Substitutions in a nanobody designed against a Sporolactobacillus DUF2922 protein

The target was a DUF2922 domain-containing protein from Sporolactobacillus. Its binding site combined hydrophobic residues from strand, helix and loop segments with neighboring acidic and polar side chains.

Target sequence: MKRLNLVFLNQQGKSVTLTLNDPVEPADPAAIKAAMAEIVTQNVFISTGGELTQAKSARISENITTPISIA

Starting nanobody (VHH) sequence: QVQLVETGGGLVQPGGSLRLSCTASGFTVSTRNMTWYRQAPGKQRELVAVIIFYGTPANYTDSVRGRFTISRDNTKNMVYLQMNSLKPEDTAVYYCNVLSSDSWGQGTQVTVSS

Predicted starting complex, target first:
Amino acid sequence: MKRLNLVFLNQQGKSVTLTLNDPVEPADPAAIKAAMAEIVTQNVFISTGGELTQAKSARISENITTPISIA
Amino acid sequence: QVQLVETGGGLVQPGGSLRLSCTASGFTVSTRNMTWYRQAPGKQRELVAVIIFYGTPANYTDSVRGRFTISRDNTKNMVYLQMNSLKPEDTAVYYCNVLSSDSWGQGTQVTVSS
């Protein structure tokens, strides 16, 4: 399962990560940057550590789990 | 040509439920931050809910948190607002939009009255 991690900075300069499951691929960097900017500009996500003030980075990560049978 | 059409409004008693639908054309809802706004008579339009692009994370204004749920169906290119435990103060015209857009549709009237 792939995840899109959106990293923002809040009013205290700390990183805040929003994690999205099953991102549309291939990723469009310009579209992601614009959508993150909308989140910051419109102030629609308010964390307990303050408002999000900057889009910092975005990345796709994937966890691979291989089951080992013990039956 | 971007177009958003809101449906599902109506008259409901306090404590009741409604599901609003938003049909999008001219763009794909999964790639945009999608919103519901509402405007009561004599008041400014206010954000009700937002759902983040590519996913299910959502945020809500405090007055509806726990009662309203925004969602989307990417296969039908639609956005929904499930409204539960409705109160008279929820009476408004509800609008669906892309976050930061200035272009508004007709909206759908929700009236909560005993």

Residues are numbered sequentially along each chain, not by an antibody convention. In the starting complex, binder Arg32 and Asn33 in CDR1 and Ser100 in CDR3 made polar contacts with target Glu38, while CDR2 lay against hydrophobic target residues including Leu20, Ile39 and Val44. All structures and binding effects described here were computed, and none was measured. Each mutant was made from, and compared with, the best design up to that point, termed the template.

1. Serine in place of Gly55 in CDR2, combined with glycine in place of Leu99 in CDR3, was computed to be unfavorable. Binder Leu99 had rested against target Glu38, Gln42 and Val44, whereas Gly55 had only grazed target Leu20. The mutant could not be placed reliably on the target. Loss of the leucine side chain was a plausible cause, although the two substitutions were not tested separately.

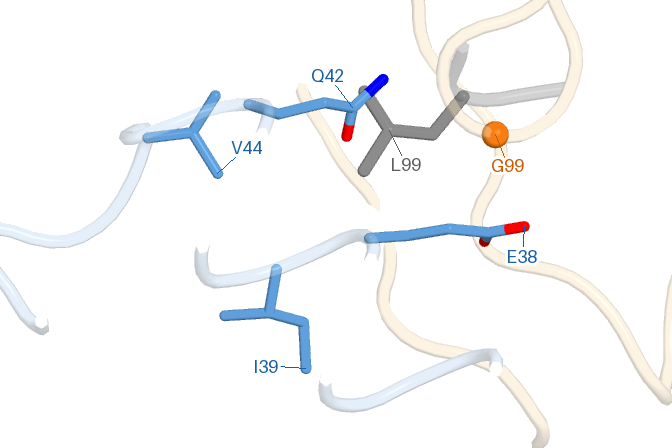
Glycine (new residue, orange) in place of binder Leu99 (old side chain, gray), with target Glu38, Ile39, Gln42 and Val44 in blue. The close-ups each come from a single predicted structure, whose polar contacts are dashed; the discussion ignores those that don't recur across predictions.

2. A mutant with arginine in place of Ser30 in CDR1 and leucine in place of Ile52 in CDR2 was favored by the calculation. Serine had scarcely reached target Val24, but arginine lay against it and hydrogen-bonded to the backbone of target Asp22. Leucine kept the contacts with target Leu20 and Ile39, and binder Phe53 gained one with Leu20. Either the longer reach of arginine or the reshaped hydrophobic packing may have helped, and both substitutions entered the template.

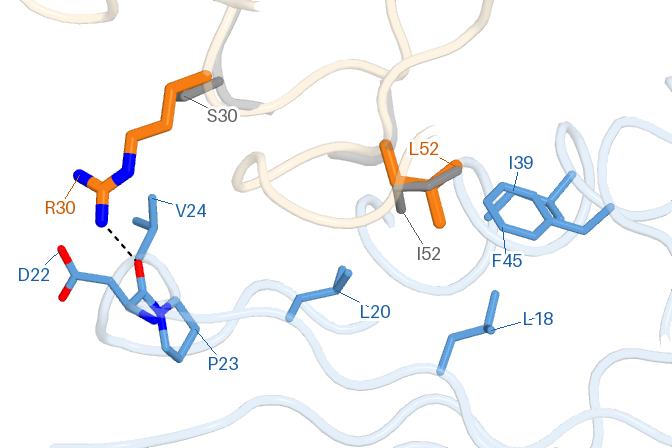
Leucine in place of binder Ile52 and arginine in place of Ser30, with target residues including Leu20, Asp22, Val24 and Ile39.

3. Tyrosine in place of Thr31 in CDR1, together with phenylalanine in place of Leu52, was disfavored by the calculation. Tyrosine turned a marginal contact with target Val24 into a fuller one. Phenylalanine retained target Ile39 but exchanged Leu20 for Val44 and Phe45. The larger rings thus added contacts without a predicted benefit, perhaps because one or both fitted poorly.

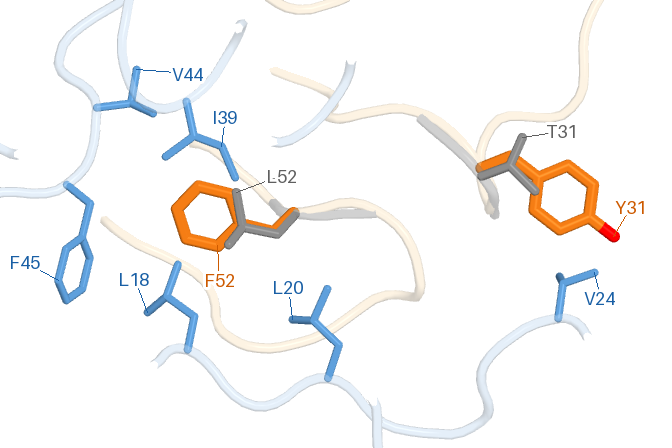
Phenylalanine in place of binder Leu52 and tyrosine in place of Thr31, with target residues including Leu20, Val24, Ile39 and Phe45.

4. Glutamate in place of Arg32 in CDR1 and isoleucine in place of Ala58 in CDR2 were jointly computed to be strongly unfavorable. Arg32 had formed a salt bridge with target Glu38, and Ala58 had lightly touched target Phe45. No dependable complex was predicted. The charge reversal would set two carboxylates side by side, a likely source of repulsion, though added bulk at position 58 could also have contributed.

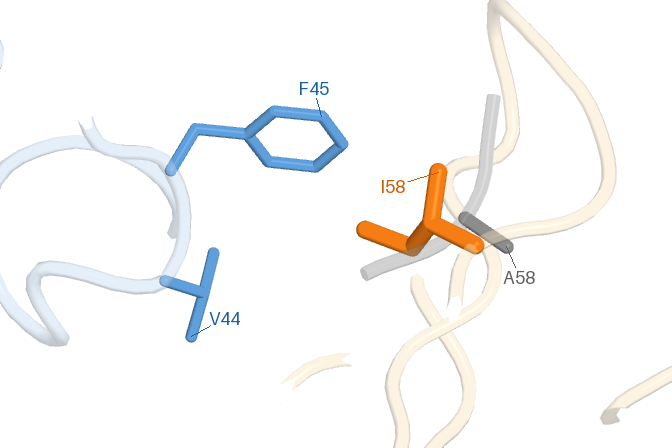
Isoleucine in place of binder Ala58, overlaid on the earlier design's pose, with target Val44 and Phe45.

5. Phenylalanine in place of Asn33 in CDR1 was strongly disfavored by the calculation. The asparagine had hydrogen-bonded to target Glu38 and the backbone of Ala35 while resting against Ile39. The mutant had no well-defined binding mode. A phenyl ring cannot make those hydrogen bonds and was probably too large to sit so close to the target helix.

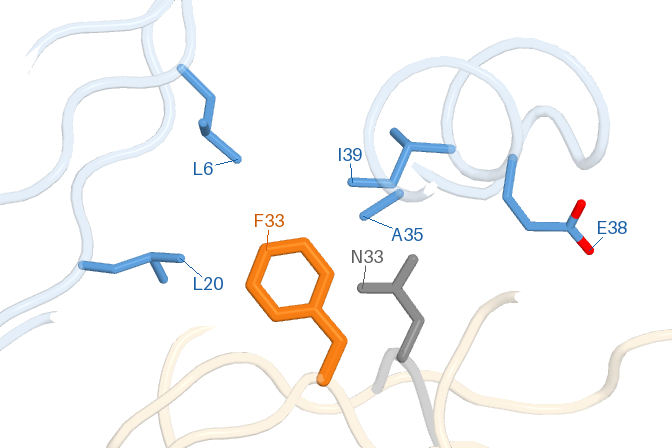
Phenylalanine in place of binder Asn33, with target residues including Ala35, Glu38 and Ile39.

6. With serine in place of both Phe53 and Ala58 in CDR2, the mutant was computed to be strongly unfavorable. Phe53 had occupied a hydrophobic patch formed by target Leu4, Leu6, Leu20, Ile32 and Ala35, while Ala58 lay at the edge of target Phe45. The mutant's placement was uncertain. A small polar residue at position 53 would leave the patch uncovered, although the effect of the second serine was not isolated.

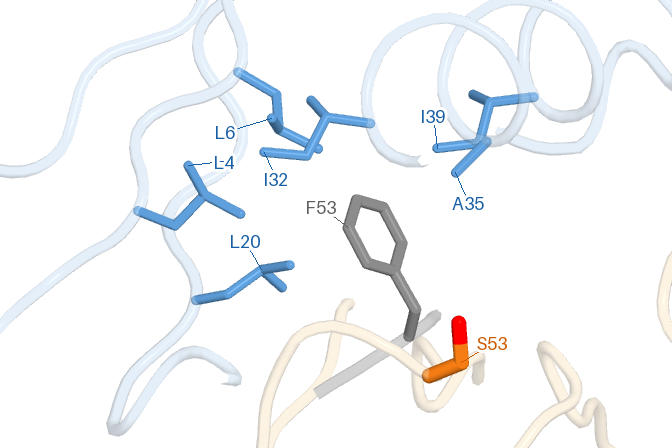
Serine in place of binder Phe53, with target residues including Leu4, Leu6, Leu20, Ile32 and Ala35.

7. Phenylalanine in place of Tyr54 in CDR2 was disfavored by the calculation. The ring kept its contacts with target Leu4, Leu20, Pro23 and Val24 and added Ile32, so the contacts did not explain the result. The tyrosine hydroxyl may have suited the partly polar surroundings of the target loop.

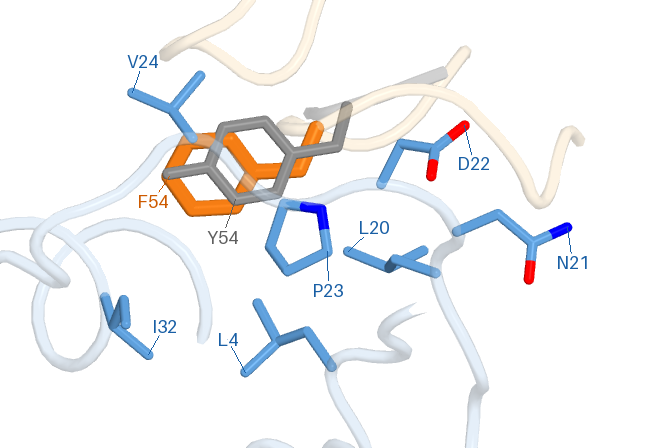
Phenylalanine in place of binder Tyr54, with target residues including Leu4, Leu20, Pro23, Val24 and Ile32.

8. Histidine in place of Ser100 in CDR3 was computed to be unfavorable. In this template the serine touched target Gln42 and hydrogen-bonded to it. Histidine preserved both interactions and also lay against target Glu38. No lost contact accounted for the outcome, but the larger ring may have been harder to accommodate beside these polar side chains.

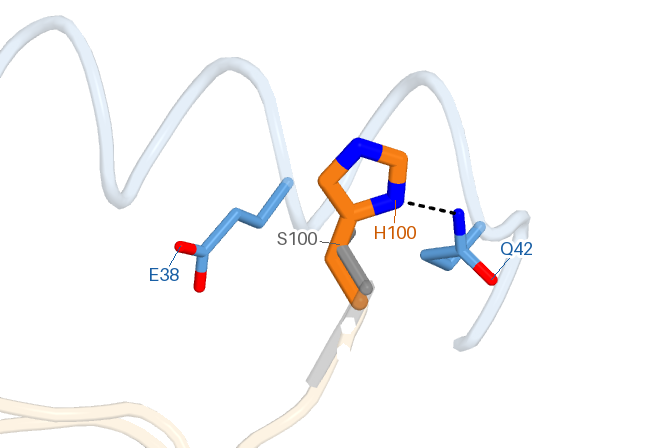
Histidine in place of binder Ser100, with target Glu38 and Gln42.

9. A mutant carrying tyrosine in place of Asn33 was strongly disfavored by the calculation. It gave no reliable complex in which to follow the former contacts with target Ala35, Glu38 and Ile39. Tyrosine can form hydrogen bonds, but its hydroxyl lies at the far end of a large ring and presumably could not stand in for the compact amide.

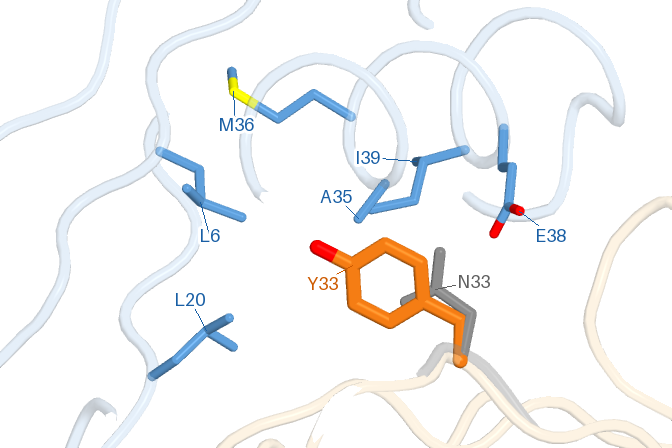
Tyrosine in place of binder Asn33, overlaid on the earlier design's pose, with target residues including Ala35, Glu38 and Ile39.

10. Tyrosine in place of Arg32 was computed to be strongly unfavorable. The substitution removed the positive charge that had paired with target Glu38, and the mutant could not be positioned with confidence. Because this change was made alone and introduced no negative charge, it suggested that losing the salt bridge was costly even without repulsion.

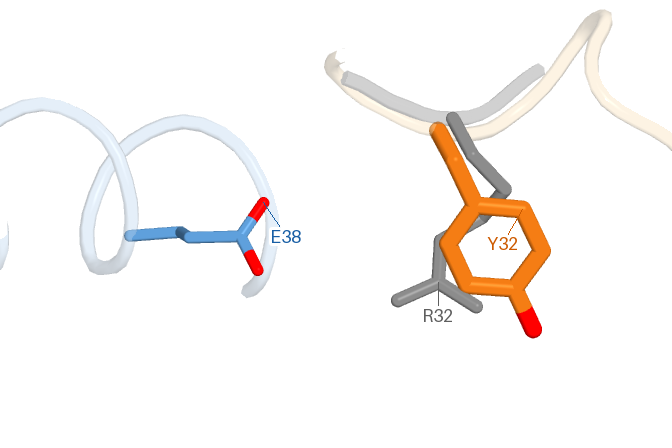
Tyrosine in place of binder Arg32, with target Glu38.

11. Proline in place of both Leu52 and Tyr54 was strongly disfavored by the calculation. Leu52 had contacted target Leu20 and Ile39, and Tyr54 had covered target Leu4, Leu20, Pro23 and Val24. No credible binding mode emerged. The prolines probably removed much of this packing and, by restricting the backbone, may also have distorted CDR2.

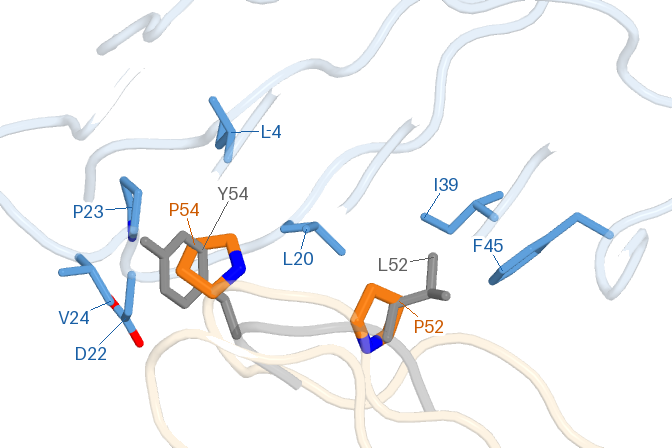
Proline in place of binder Leu52 and Tyr54, with target residues including Leu4, Leu20, Pro23, Val24 and Ile39.

12. Leucine in place of Pro57 in CDR2 was computed to be favorable. In the template, proline had rested only against target Phe45. Leucine kept that contact and reached Leu18 and Leu20 on the target strand, although binder Tyr54 lost its contact with Leu20. The longer aliphatic side chain appeared to cover this hydrophobic surface more fully, and the mutant became the template.

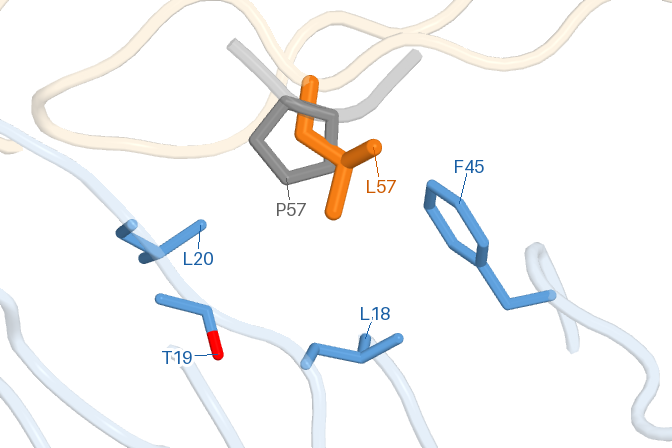
Leucine in place of binder Pro57, with target Leu18, Thr19, Leu20 and Phe45.

13. Alanine in place of Leu52 was computed to be approximately neutral. Of the leucine's contacts with target Leu20, Ile39 and Phe45, only the last remained. Binder Asn33 gained contact with target Ile39, and binder Tyr54 with target Leu20 and Asp22, while binder Ser100 lost a hydrogen bond to target Glu38. Neighboring residues may therefore have compensated for the smaller side chain. The template retained leucine.

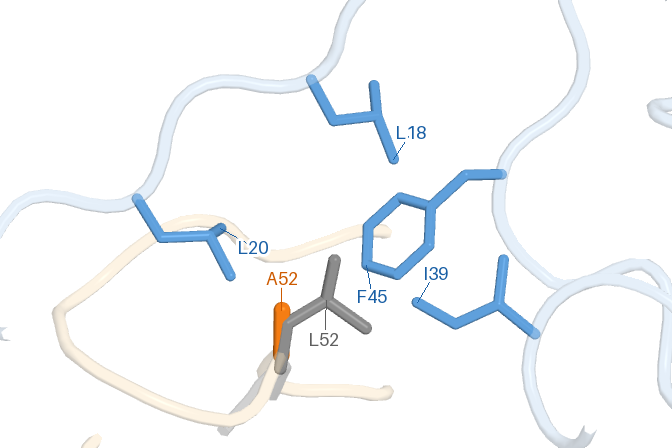
Alanine in place of binder Leu52, with target Leu18, Leu20, Ile39 and Phe45.

14. Leucine in place of Asn33 was strongly disfavored by the calculation. Leucine is close to asparagine in size but cannot reproduce its hydrogen bonds to target Glu38 and the Ala35 backbone, and the predicted complex was unreliable. Taken with the two aromatic replacements, this pointed to a need for the amide's hydrogen bonding, beyond any limit on size.

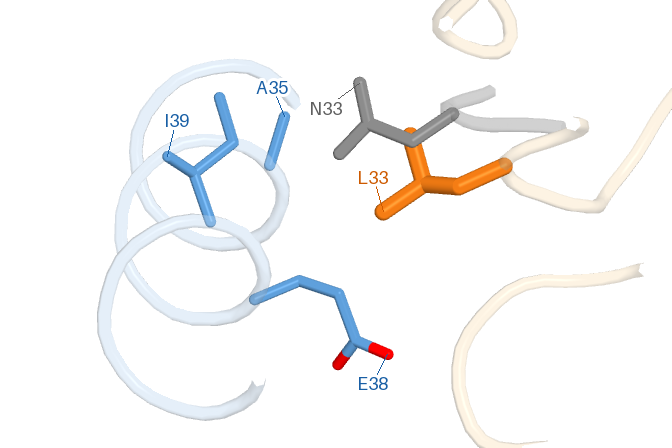
Leucine in place of binder Asn33, with target Ala35, Glu38 and Ile39.

15. Serine in place of Thr31 in CDR1 was favored by the calculation. Both residues only brushed target Val24, so their own contacts offered no explanation. Binder Tyr54, however, regained target Leu20 and formed backbone-to-backbone hydrogen bonds with target Asn21 and Asp22. Removing the threonine methyl group may have let CDR2 settle against that loop. Ser31 was carried into the template.

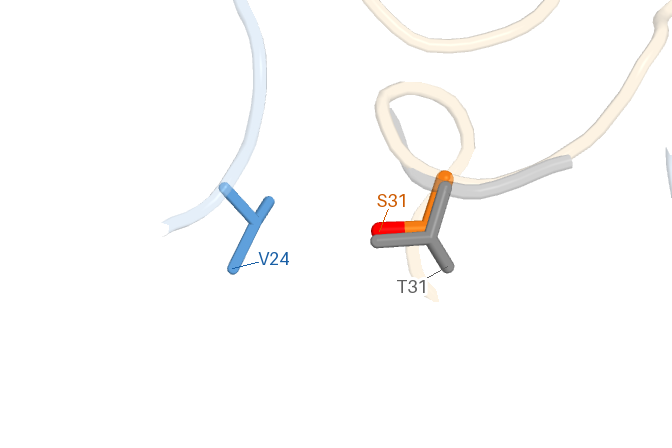
Serine in place of binder Thr31, with target Val24.

16. Glycine in place of Val98 in CDR3 was computed to be strongly unfavorable. Valine had made only a glancing contact with target Glu38, and glycine made no persistent contact. Elsewhere, binder Arg30 lost its hydrogen bond to the backbone of target Pro23, and binder Tyr54 lost its packing and backbone hydrogen bond with target Asp22. These indirect losses suggested that Val98 supported the conformation of the binding loops.

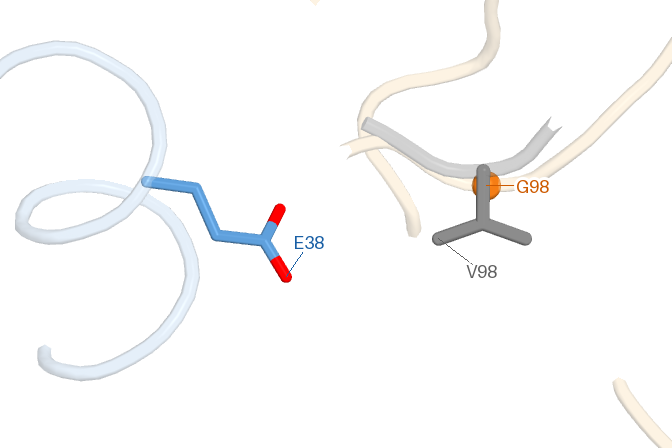
Glycine in place of binder Val98, with target Glu38.

17. Proline in place of Thr56 in CDR2 was disfavored by the calculation. Proline lay against target Asn21, which threonine had hardly touched. However, binder Arg30 lost its salt bridge with target Asp22 and its hydrogen bond to the Pro23 backbone, and binder Tyr54 lost contact with target Leu20. A stiffer CDR2 backbone may have shifted the binder along the target loop.

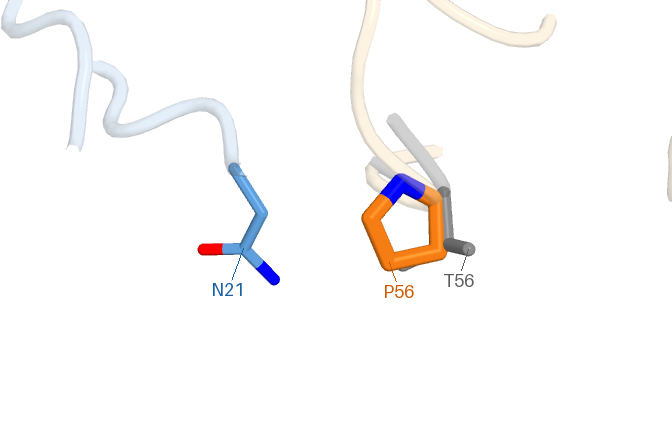
Proline in place of binder Thr56, with target Asn21.

The best design overall was mutant 15, which carried arginine in place of Ser30, serine in place of Thr31, and leucine in place of both Ile52 and Pro57. The calculation strongly favored it over the starting nanobody, and its interface was predicted with confidence.

Final nanobody sequence: QVQLVETGGGLVQPGGSLRLSCTASGFTVRSRNMTWYRQAPGKQRELVAVILFYGTLANYTDSVRGRFTISRDNTKNMVYLQMNSLKPEDTAVYYCNVLSSDSWGQGTQVTVSS

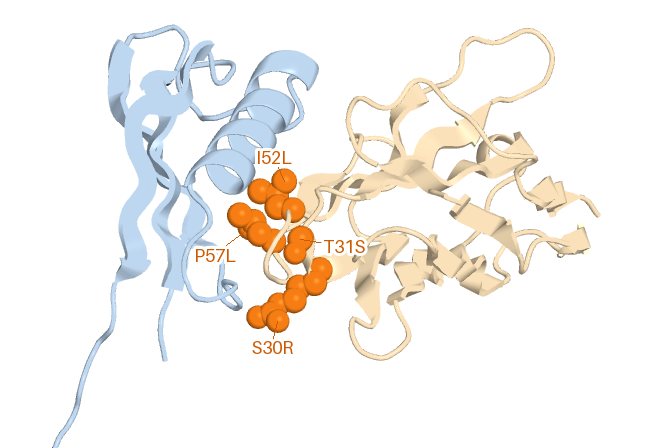
The whole final complex, with the target in pale blue, the binder in pale orange and the side chains that differ from the starting design as orange spheres.

Overall, the predictions favored a binder that covered the target's hydrophobic surface with CDR2. This involved phenylalanine at binder position 53 against the patch around target Leu6 and Ile32, tyrosine at 54 along the target loop from Asn21 to Val24, and leucine at 57 across target Leu18, Leu20 and Phe45. Position 52 accepted either leucine or alanine. Binder Val50 and Leu99 supplied aliphatic contacts with target Val44, and binder Asn59 hydrogen-bonded to its backbone, although none of these three was varied alone.

Beside this surface, the predictions favored specific polar partners for the target's acidic residues. Target Glu38 was met by arginine at binder position 32, asparagine at 33 and a small serine at 100. Target Asp22 was met by arginine at 30, a substitution tested only together with Leu52, and serine was preferred to threonine at the adjacent position 31. The changes to avoid, by the calculation, were loss of the positive charge at 32, aromatic or aliphatic residues at 33, removal of the hydroxyl at 54, histidine at 100, proline at 56 and glycine at 98. Paired substitutions that stripped large hydrophobic side chains from the interface, or placed aromatic rings at 31 and 52, were also disfavored.